Researcher: This site on Glutaredoxin-1 mixes small alanines, exposed tyrosines and long charged side chains. How does an antibody cover the nonpolar parts while giving the charges partners or access to water?

The target is: MSAKTFVDGLLKSHKVVVFSKSYCPYCHKARAALESQNIKPGAMEWVEIDNRPDCSEIQDYLQSITGARSVPRVFINQKFFGGGDDTAAAAKNGKLAQLLKEAQAI

The starting Fv is: VH: QITLKESGPTLVKPTQTLTLTCTFSGFSFSTGYTVDSWIRQPPGKALEWLASIDRNDGKFNNPSLKSRLTVTKDTSKNQVVLTMTNMDPVDTATYYCARSTLSPDFYLTLEIWGQGTLVTVSS VL: DIQMTQSPSSLSTSVGDRVTITCRASQDVDDFLAWYQQKPGKAPKLLIYAASSLQSGVASRFSGSGSGTDFTFTISSLQPEDVATYFCQQDFGFPKTFGQGTKLEIK

The two are predicted to dock like this:
């Protein structure tokens, strides 16, 4: 399965998708912010890529569609939203809740 | 107010496996994302992070000890368990469990600590 | 591993004095830096997180500053109950690592 097929499949099947590495502090910050929003069961898919054999290919594809290889890459309603600091800021100012409601993830 | 309590043997012989249990009590379960960690401190020395487990069963082990460490979680019992194989006298330390809770800015720091348990490994 | 170097290793000073302890990371850790206080026989207590943010319930005489590789912990006016070992911890890199500590005593 190609990285494109894998990533695009997840984006189509979940309202929120996050590509993450398990040791990344900004990924932990994004997770904390998203978890504060009472997301519906099954609406969010959290993907740890650091132990996958296709990790680099996934990051290359993410770079092509978001502009960066860095994690986290947070997608809401199939659209790239941002990284860890973007997600935390949006949780604090209410924008994250607004986007999640529009996506019917909350 | 959350209380953490470490339990397990205080004396272990070299080569044996250590199993420590951290029991959480007195807390409200209106929790966001949490991470539970095991940290040790040899007498008179620096703290060393061992392993962590998050709310979603994500596990992180110190690479220097990775093959020796297993961390598991039993949410029905409010417990986190550390297993450490092939104990050696250099592993003598006070072992702590700690919980990282959500800060206002979504930082995860070691905020809540158990009182610790001294484990002595003697030949 | 990211090495955390504290200075000084020990310090003896008087009640009311300003205390400064430094922590240097071997690599940039942004602001993912915490300060802990540990009294003999006790578990560590979190004082400062995110380099400069005061933990809830911690006295305002404690403060932290810095980012990147150079961090400072300050006690504005030393109190008798502040006798302890203080240490920094980074949570940017993997694994999490701690400084060796600074033992603070009162003359």

Modeller: We can compare each mutant with the reference, the best design so far. All structures and binding effects here are computed rather than measured, and may be mistaken. H: and L: mark the antibody's heavy and light chains, each numbered sequentially; target residues have no prefix.

Researcher: What happens with H:p.Tyr33Trp + H:p.Phe106Leu?

Modeller: H:Tyr33 lies against Arg31, Ala32 and Glu35, while H:Phe106 covers Ala32, Ala33, Ala88 and Ala91. The pair gives a large predicted loss. No reliable pose emerges, but both replacements retain nonpolar surface, so shape may be the problem.

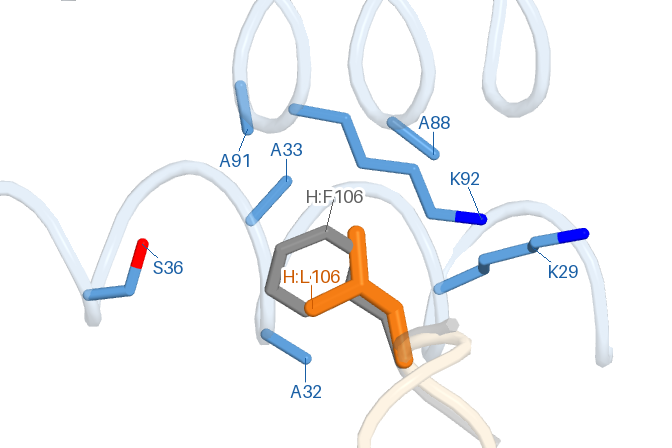
H:p.Phe106Leu is shown among Ala32, Ala33, Ala88 and Ala91, with the old side chain gray, the new one orange and target residues blue. Each close-up shows one of several predicted models, with close polar atoms joined by dashes; only those that persist from model to model count as bonds in the text.

Researcher: And H:p.Tyr33Arg + H:p.Leu108Asp + L:p.Phe94Val?

Modeller: Besides H:Tyr33's helix contacts, this involves H:Leu108, which grazes His28, and L:Phe94, which rests on Tyr23. Binding is predicted to weaken greatly. The placement is uncertain; arginine might repel Arg31, but no swap is isolated.

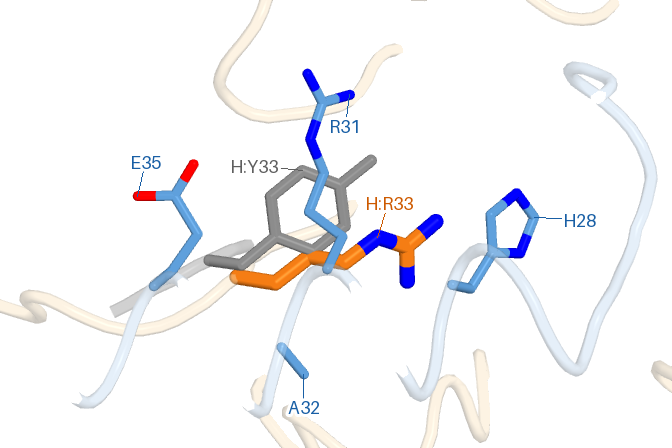
H:p.Tyr33Arg is overlaid on the reference pose near Arg31, Ala32 and Glu35.

Researcher: What about H:p.Asp105Asn alone?

Modeller: H:Asp105, in CDR-H3, forms a salt bridge with Lys92. The swap is predicted to be deleterious. Its contacts are unresolved, but asparagine is similar in size and uncharged, suggesting that the charge matters.

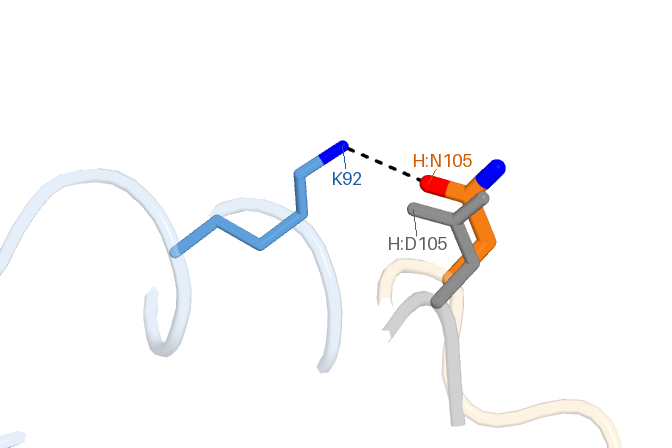
H:p.Asp105Asn appears beside Lys92.

Researcher: How does H:p.Phe60His + H:p.Phe106Ile + L:p.Asp30Met fare?

Modeller: H:Phe60 touches Ser22 and Tyr23, H:Phe106 covers the alanines, and L:Asp30 hydrogen-bonds to Tyr26. The predicted loss is large, with no dependable pose. Altered packing could contribute, as could methionine's inability to replace that hydrogen bond.

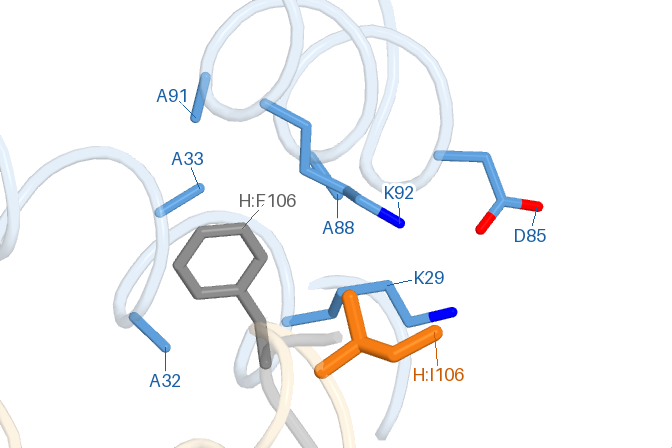
H:p.Phe106Ile is superimposed on the reference pose among Ala32, Ala33, Ala88 and Ala91.

Researcher: And H:p.Phe106Arg by itself?

Modeller: This replaces the ring on the four alanines and is predicted to weaken binding sharply. The geometry is unsettled, but a patch of methyl groups probably cannot compensate for stripping water from a charge.

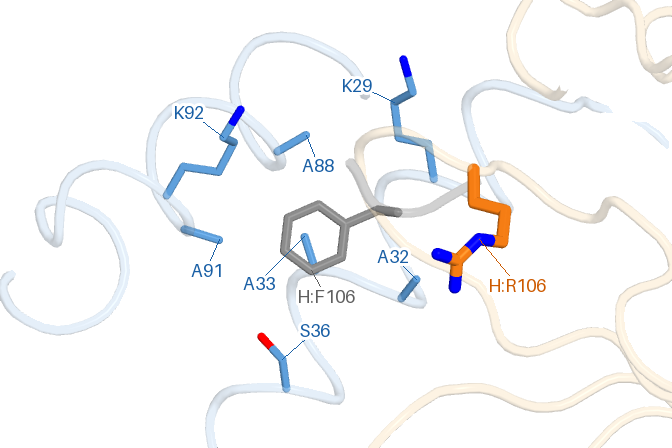
H:p.Phe106Arg is laid onto the reference pose near Ala32, Ala88 and Lys92.

Researcher: What of H:p.Asn56Tyr + H:p.Glu111Asp + L:p.Phe94Tyr?

Modeller: H:Asn56 leans on Arg31 and L:Phe94 on Tyr23; H:Glu111 has no lasting target contact. A large predicted gain makes this the reference. H:Tyr56 lies against Arg31 and Glu35 and hydrogen-bonds to the latter. L:Tyr94 keeps Tyr23, H:Asp111 still lacks a partner, and L:Phe32 gains Lys29. The reach and hydroxyl of H:Tyr56 offer a plausible explanation, although the three swaps share the credit.

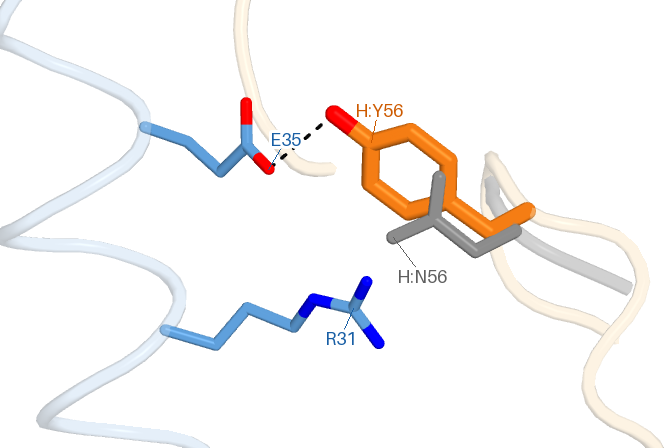
H:p.Asn56Tyr is drawn with Arg31 and Glu35.

Researcher: What follows from H:p.Tyr33Lys + H:p.Phe106Trp + L:p.Phe32Glu?

Modeller: H:Tyr33 retains its helix contacts, H:Phe106 now touches Lys29 and Lys92 as well as the alanines, and L:Phe32 covers Pro25, Tyr26 and Lys29. This mutant is predicted to be strongly deleterious. Without a trustworthy pose, I can only suggest that the charges replace rings poorly or that tryptophan is too bulky.

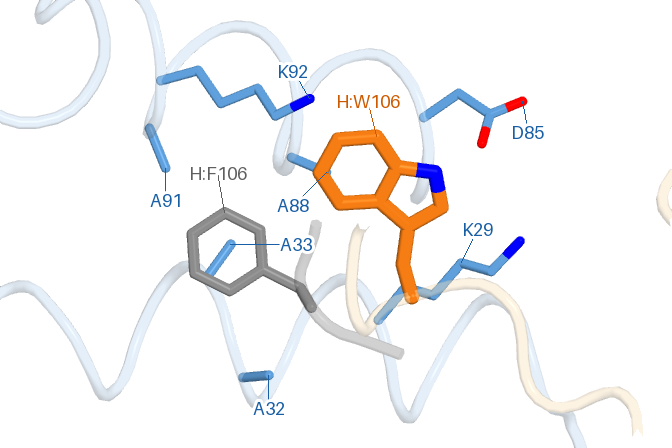
H:p.Phe106Trp is shown with Lys29, Ala32, Ala88 and Lys92.

Researcher: And H:p.Phe106Asp?

Modeller: The original ring sits among those alanines and two lysines. Replacing it brings a large predicted loss and no clear binding arrangement. Since either charge fares badly, this spot probably needs nonpolar surface despite the nearby lysines.

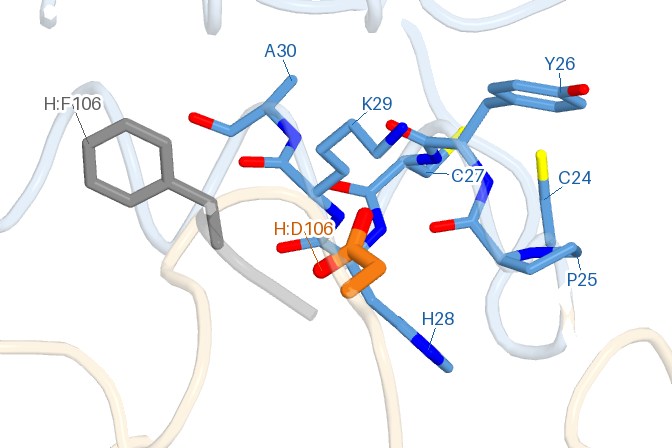
H:p.Phe106Asp is overlaid on the reference pose, with Pro25, Tyr26, His28 and Lys29 drawn.

Researcher: How about H:p.Arg55Lys + H:p.Gly58Lys?

Modeller: Neither CDR-H2 residue steadily touches the target in the reference, although H:Arg55 pairs with Glu35 in the starting design. The mutant is predicted to strengthen binding and becomes the reference. H:Lys55 forms a salt bridge with Glu35, and H:Lys58 touches and hydrogen-bonds to Ser22, which H:Phe60 releases. L:Tyr94 gains a hydrogen bond to His28. Together, these polar contacts may explain the gain.

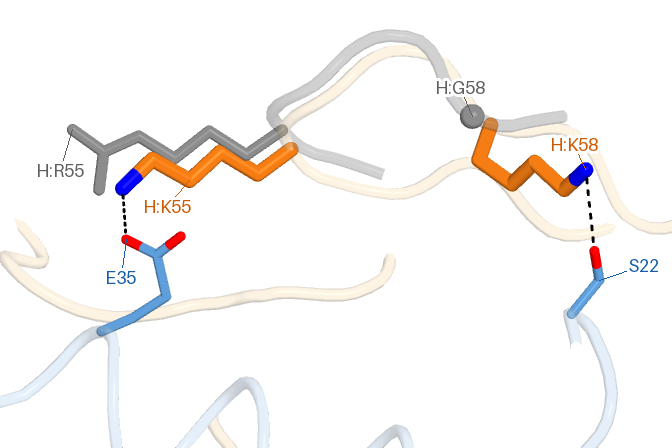
H:p.Arg55Lys + H:p.Gly58Lys appears with Ser22 and Glu35.

Researcher: What does H:p.Tyr33Leu + L:p.Phe32Ala do?

Modeller: It removes one ring from Arg31, Ala32 and Glu35, and another from Pro25, Tyr26 and Lys29. Predicted binding falls steeply. No pose is convincing, but the smaller side chains probably cover too little surface.

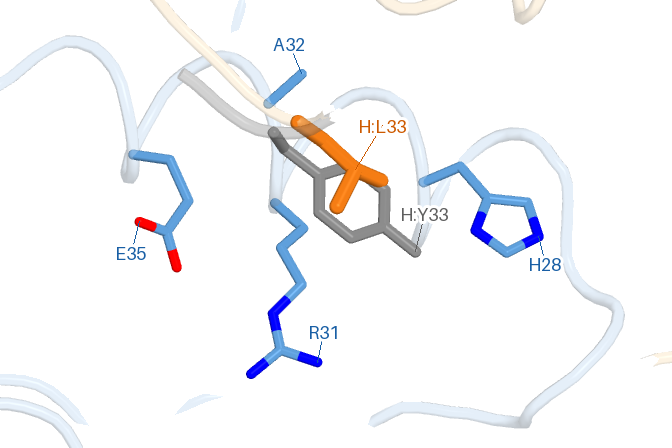
H:p.Tyr33Leu is placed on the reference pose beside Arg31, Ala32 and Glu35.

Researcher: And H:p.Asp105Gln + H:p.Leu108Ser?

Modeller: H:Asp105 pairs with Lys92, and H:Leu108 now rests against His28. The result is a predicted loss. H:Gln105 offers Lys92 only a hydrogen bond, and H:Ser108 loses contact. Light-chain contacts also shift, bringing L:Asp30 near the like-charged Asp85. This fits the asparagine result in suggesting that Lys92 prefers a charged partner, though the other changes may contribute.

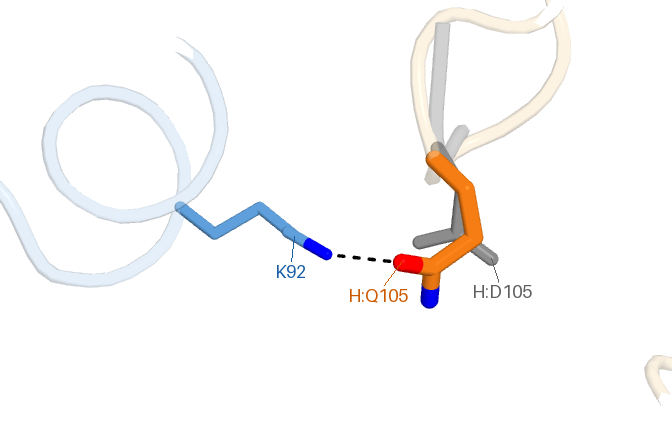
H:p.Asp105Gln is drawn beside Lys92.

Researcher: What happens with H:p.Leu102Gly + L:p.Phe32Arg?

Modeller: H:Leu102 touches Ala32, and L:Phe32 spans Pro25, Tyr26 and Lys29. The combination is predicted to be highly deleterious, and its placement is unreliable. Glycine may sacrifice packing and loosen the loop, while arginine could repel Lys29.

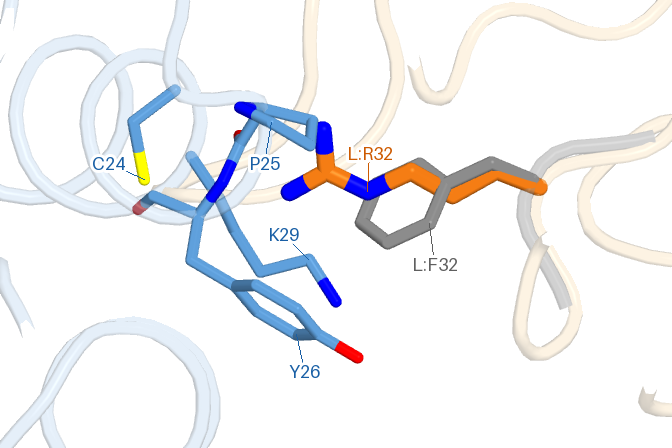
L:p.Phe32Arg is superimposed on the reference pose near Pro25, Tyr26 and Lys29.

Researcher: And H:p.Lys58Ser + H:p.Phe60Leu?

Modeller: H:Lys58 hydrogen-bonds to Ser22, while H:Phe60 contacts Tyr23 and His28. This is predicted to be neutral, so the reference stays. H:Ser58 merely brushes Glu48, and L:Tyr94 loses its hydrogen bond to His28. H:Leu60 covers Ser22 and Tyr23, perhaps compensating.

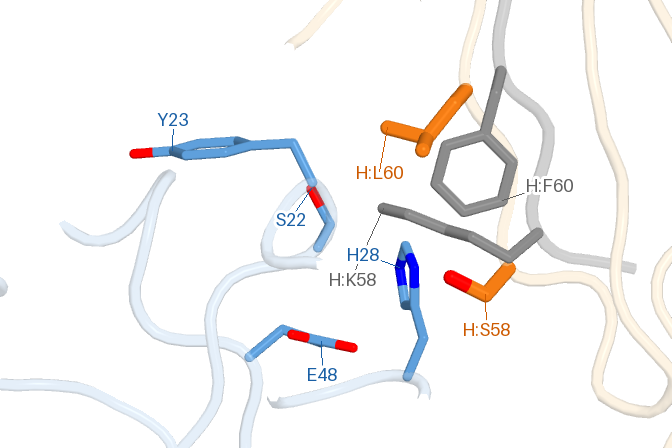
H:p.Lys58Ser + H:p.Phe60Leu is shown with Ser22, Tyr23, His28 and Glu48.

Researcher: What about H:p.Val35Ile?

Modeller: H:Val35, in CDR-H1, has no persistent target contact. The swap is predicted to be beneficial and is carried forward. H:Ile35 only grazes His28, while L:Tyr94 gains packing there. Meanwhile H:Tyr33 loses Ala32, and both H:Phe106 and L:Phe32 lose Lys29. The extra carbon may adjust neighboring loops, but the contacts do not clearly explain the gain.

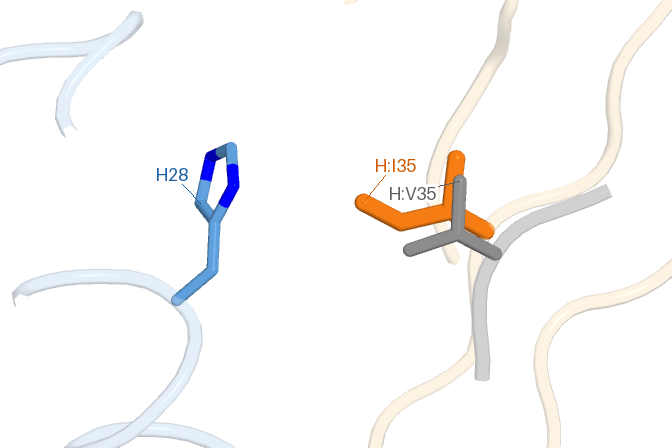
H:p.Val35Ile appears near His28.

Researcher: How does H:p.Lys58Ser + H:p.Pro104Tyr + H:p.Tyr107Asp compare?

Modeller: H:Lys58 hydrogen-bonds to Ser22, H:Pro104 skims Lys92, and H:Tyr107 both lies against and hydrogen-bonds to Lys29. Binding is predicted to weaken substantially. H:Ser58 and H:Asp107 hold no steady contacts, and H:Tyr104 still only skims Lys92. Since H:Ser58 also occurs in a neutral mutant, suspicion falls on losing the Lys29 contact or proline's rigidity.

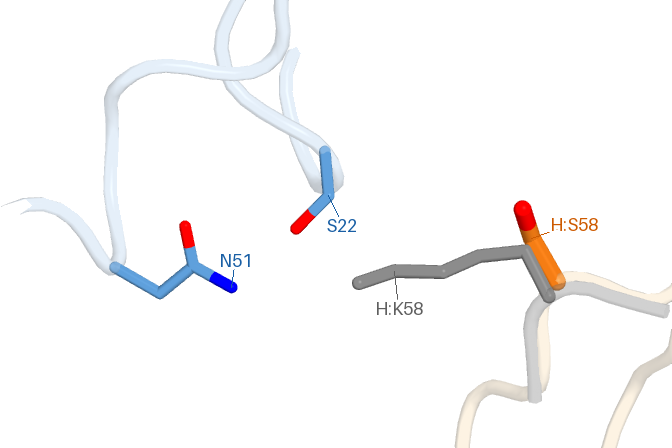
H:p.Lys58Ser is drawn with Ser22 and Asn51.

Researcher: And H:p.Phe60Leu + H:p.Asp111Glu?

Modeller: H:Phe60 spans Tyr23 and His28, while H:Asp111 has no steady target partner. This mutant shows a large predicted loss. H:Leu60 keeps only Tyr23, H:Lys58 loses its bond to Ser22, and packing disappears between L:Phe92 and Pro25 and between L:Tyr94 and His28. Leucine is tolerated earlier alongside H:Ser58, so its effect may depend on its neighbors, or H:Asp111 may support the interface indirectly.

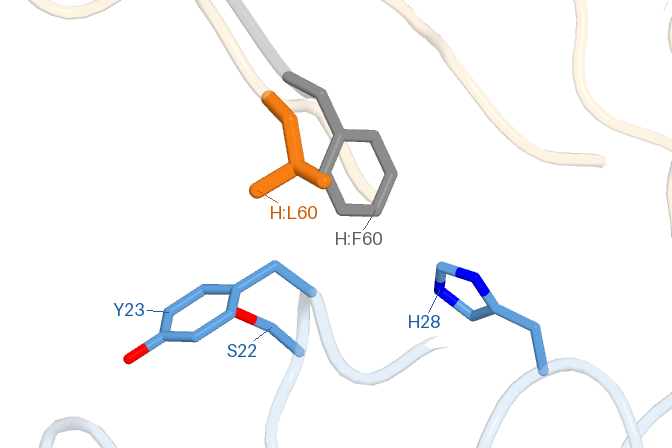
H:p.Phe60Leu is shown beside Ser22, Tyr23 and His28.

Researcher: Which design is best overall?

Modeller: The one carrying H:p.Val35Ile + H:p.Arg55Lys + H:p.Asn56Tyr + H:p.Gly58Lys + H:p.Glu111Asp + L:p.Phe94Tyr. It has a confidently modelled interface and a large predicted gain over the start.

Its sequence is: VH: QITLKESGPTLVKPTQTLTLTCTFSGFSFSTGYTIDSWIRQPPGKALEWLASIDKYDKKFNNPSLKSRLTVTKDTSKNQVVLTMTNMDPVDTATYYCARSTLSPDFYLTLDIWGQGTLVTVSS VL: DIQMTQSPSSLSTSVGDRVTITCRASQDVDDFLAWYQQKPGKAPKLLIYAASSLQSGVASRFSGSGSGTDFTFTISSLQPEDVATYFCQQDFGYPKTFGQGTKLEIK

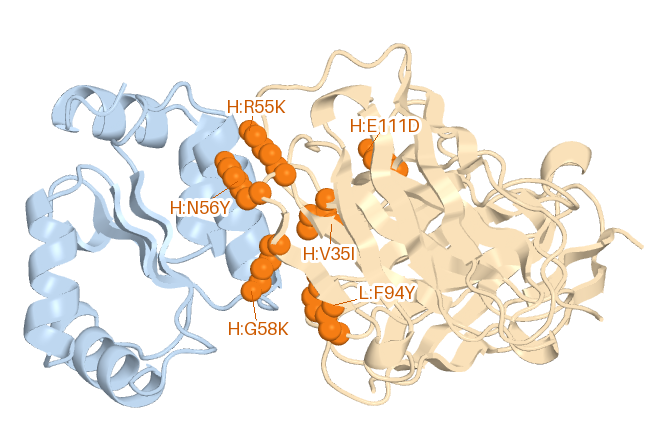
The whole complex shows the target in pale blue and the antibody in pale orange, with side chains that differ from the start as orange spheres.

Researcher: So what does this target want from a binder?

Modeller: The predictions favor phenylalanine at H:106 on the alanine patch and a negative charge at H:105 facing Lys92. Single swaps support both, as well as isoleucine over valine at H:35.

Combined swaps suggest keeping aromatic rings across the site: H:Tyr33 and H:Tyr56 against Arg31 and Glu35, H:Tyr107 on Lys29, L:Phe32 on Pro25 and Tyr26, and H:Phe60 and L:Tyr94 on Tyr23 and His28. The favored design adds nonpolar packing from H:Leu102 and H:Leu108, and polar partners in H:Lys55 for Glu35, L:Asp30 for Tyr26 and the apparently more replaceable H:Lys58 for Ser22.

The predictions argue against putting charge on the alanine patch, neutralizing H:Asp105, or trading the rings for small or charged side chains. They also counsel care at positions such as H:35 and H:111, which may matter with little or no target contact.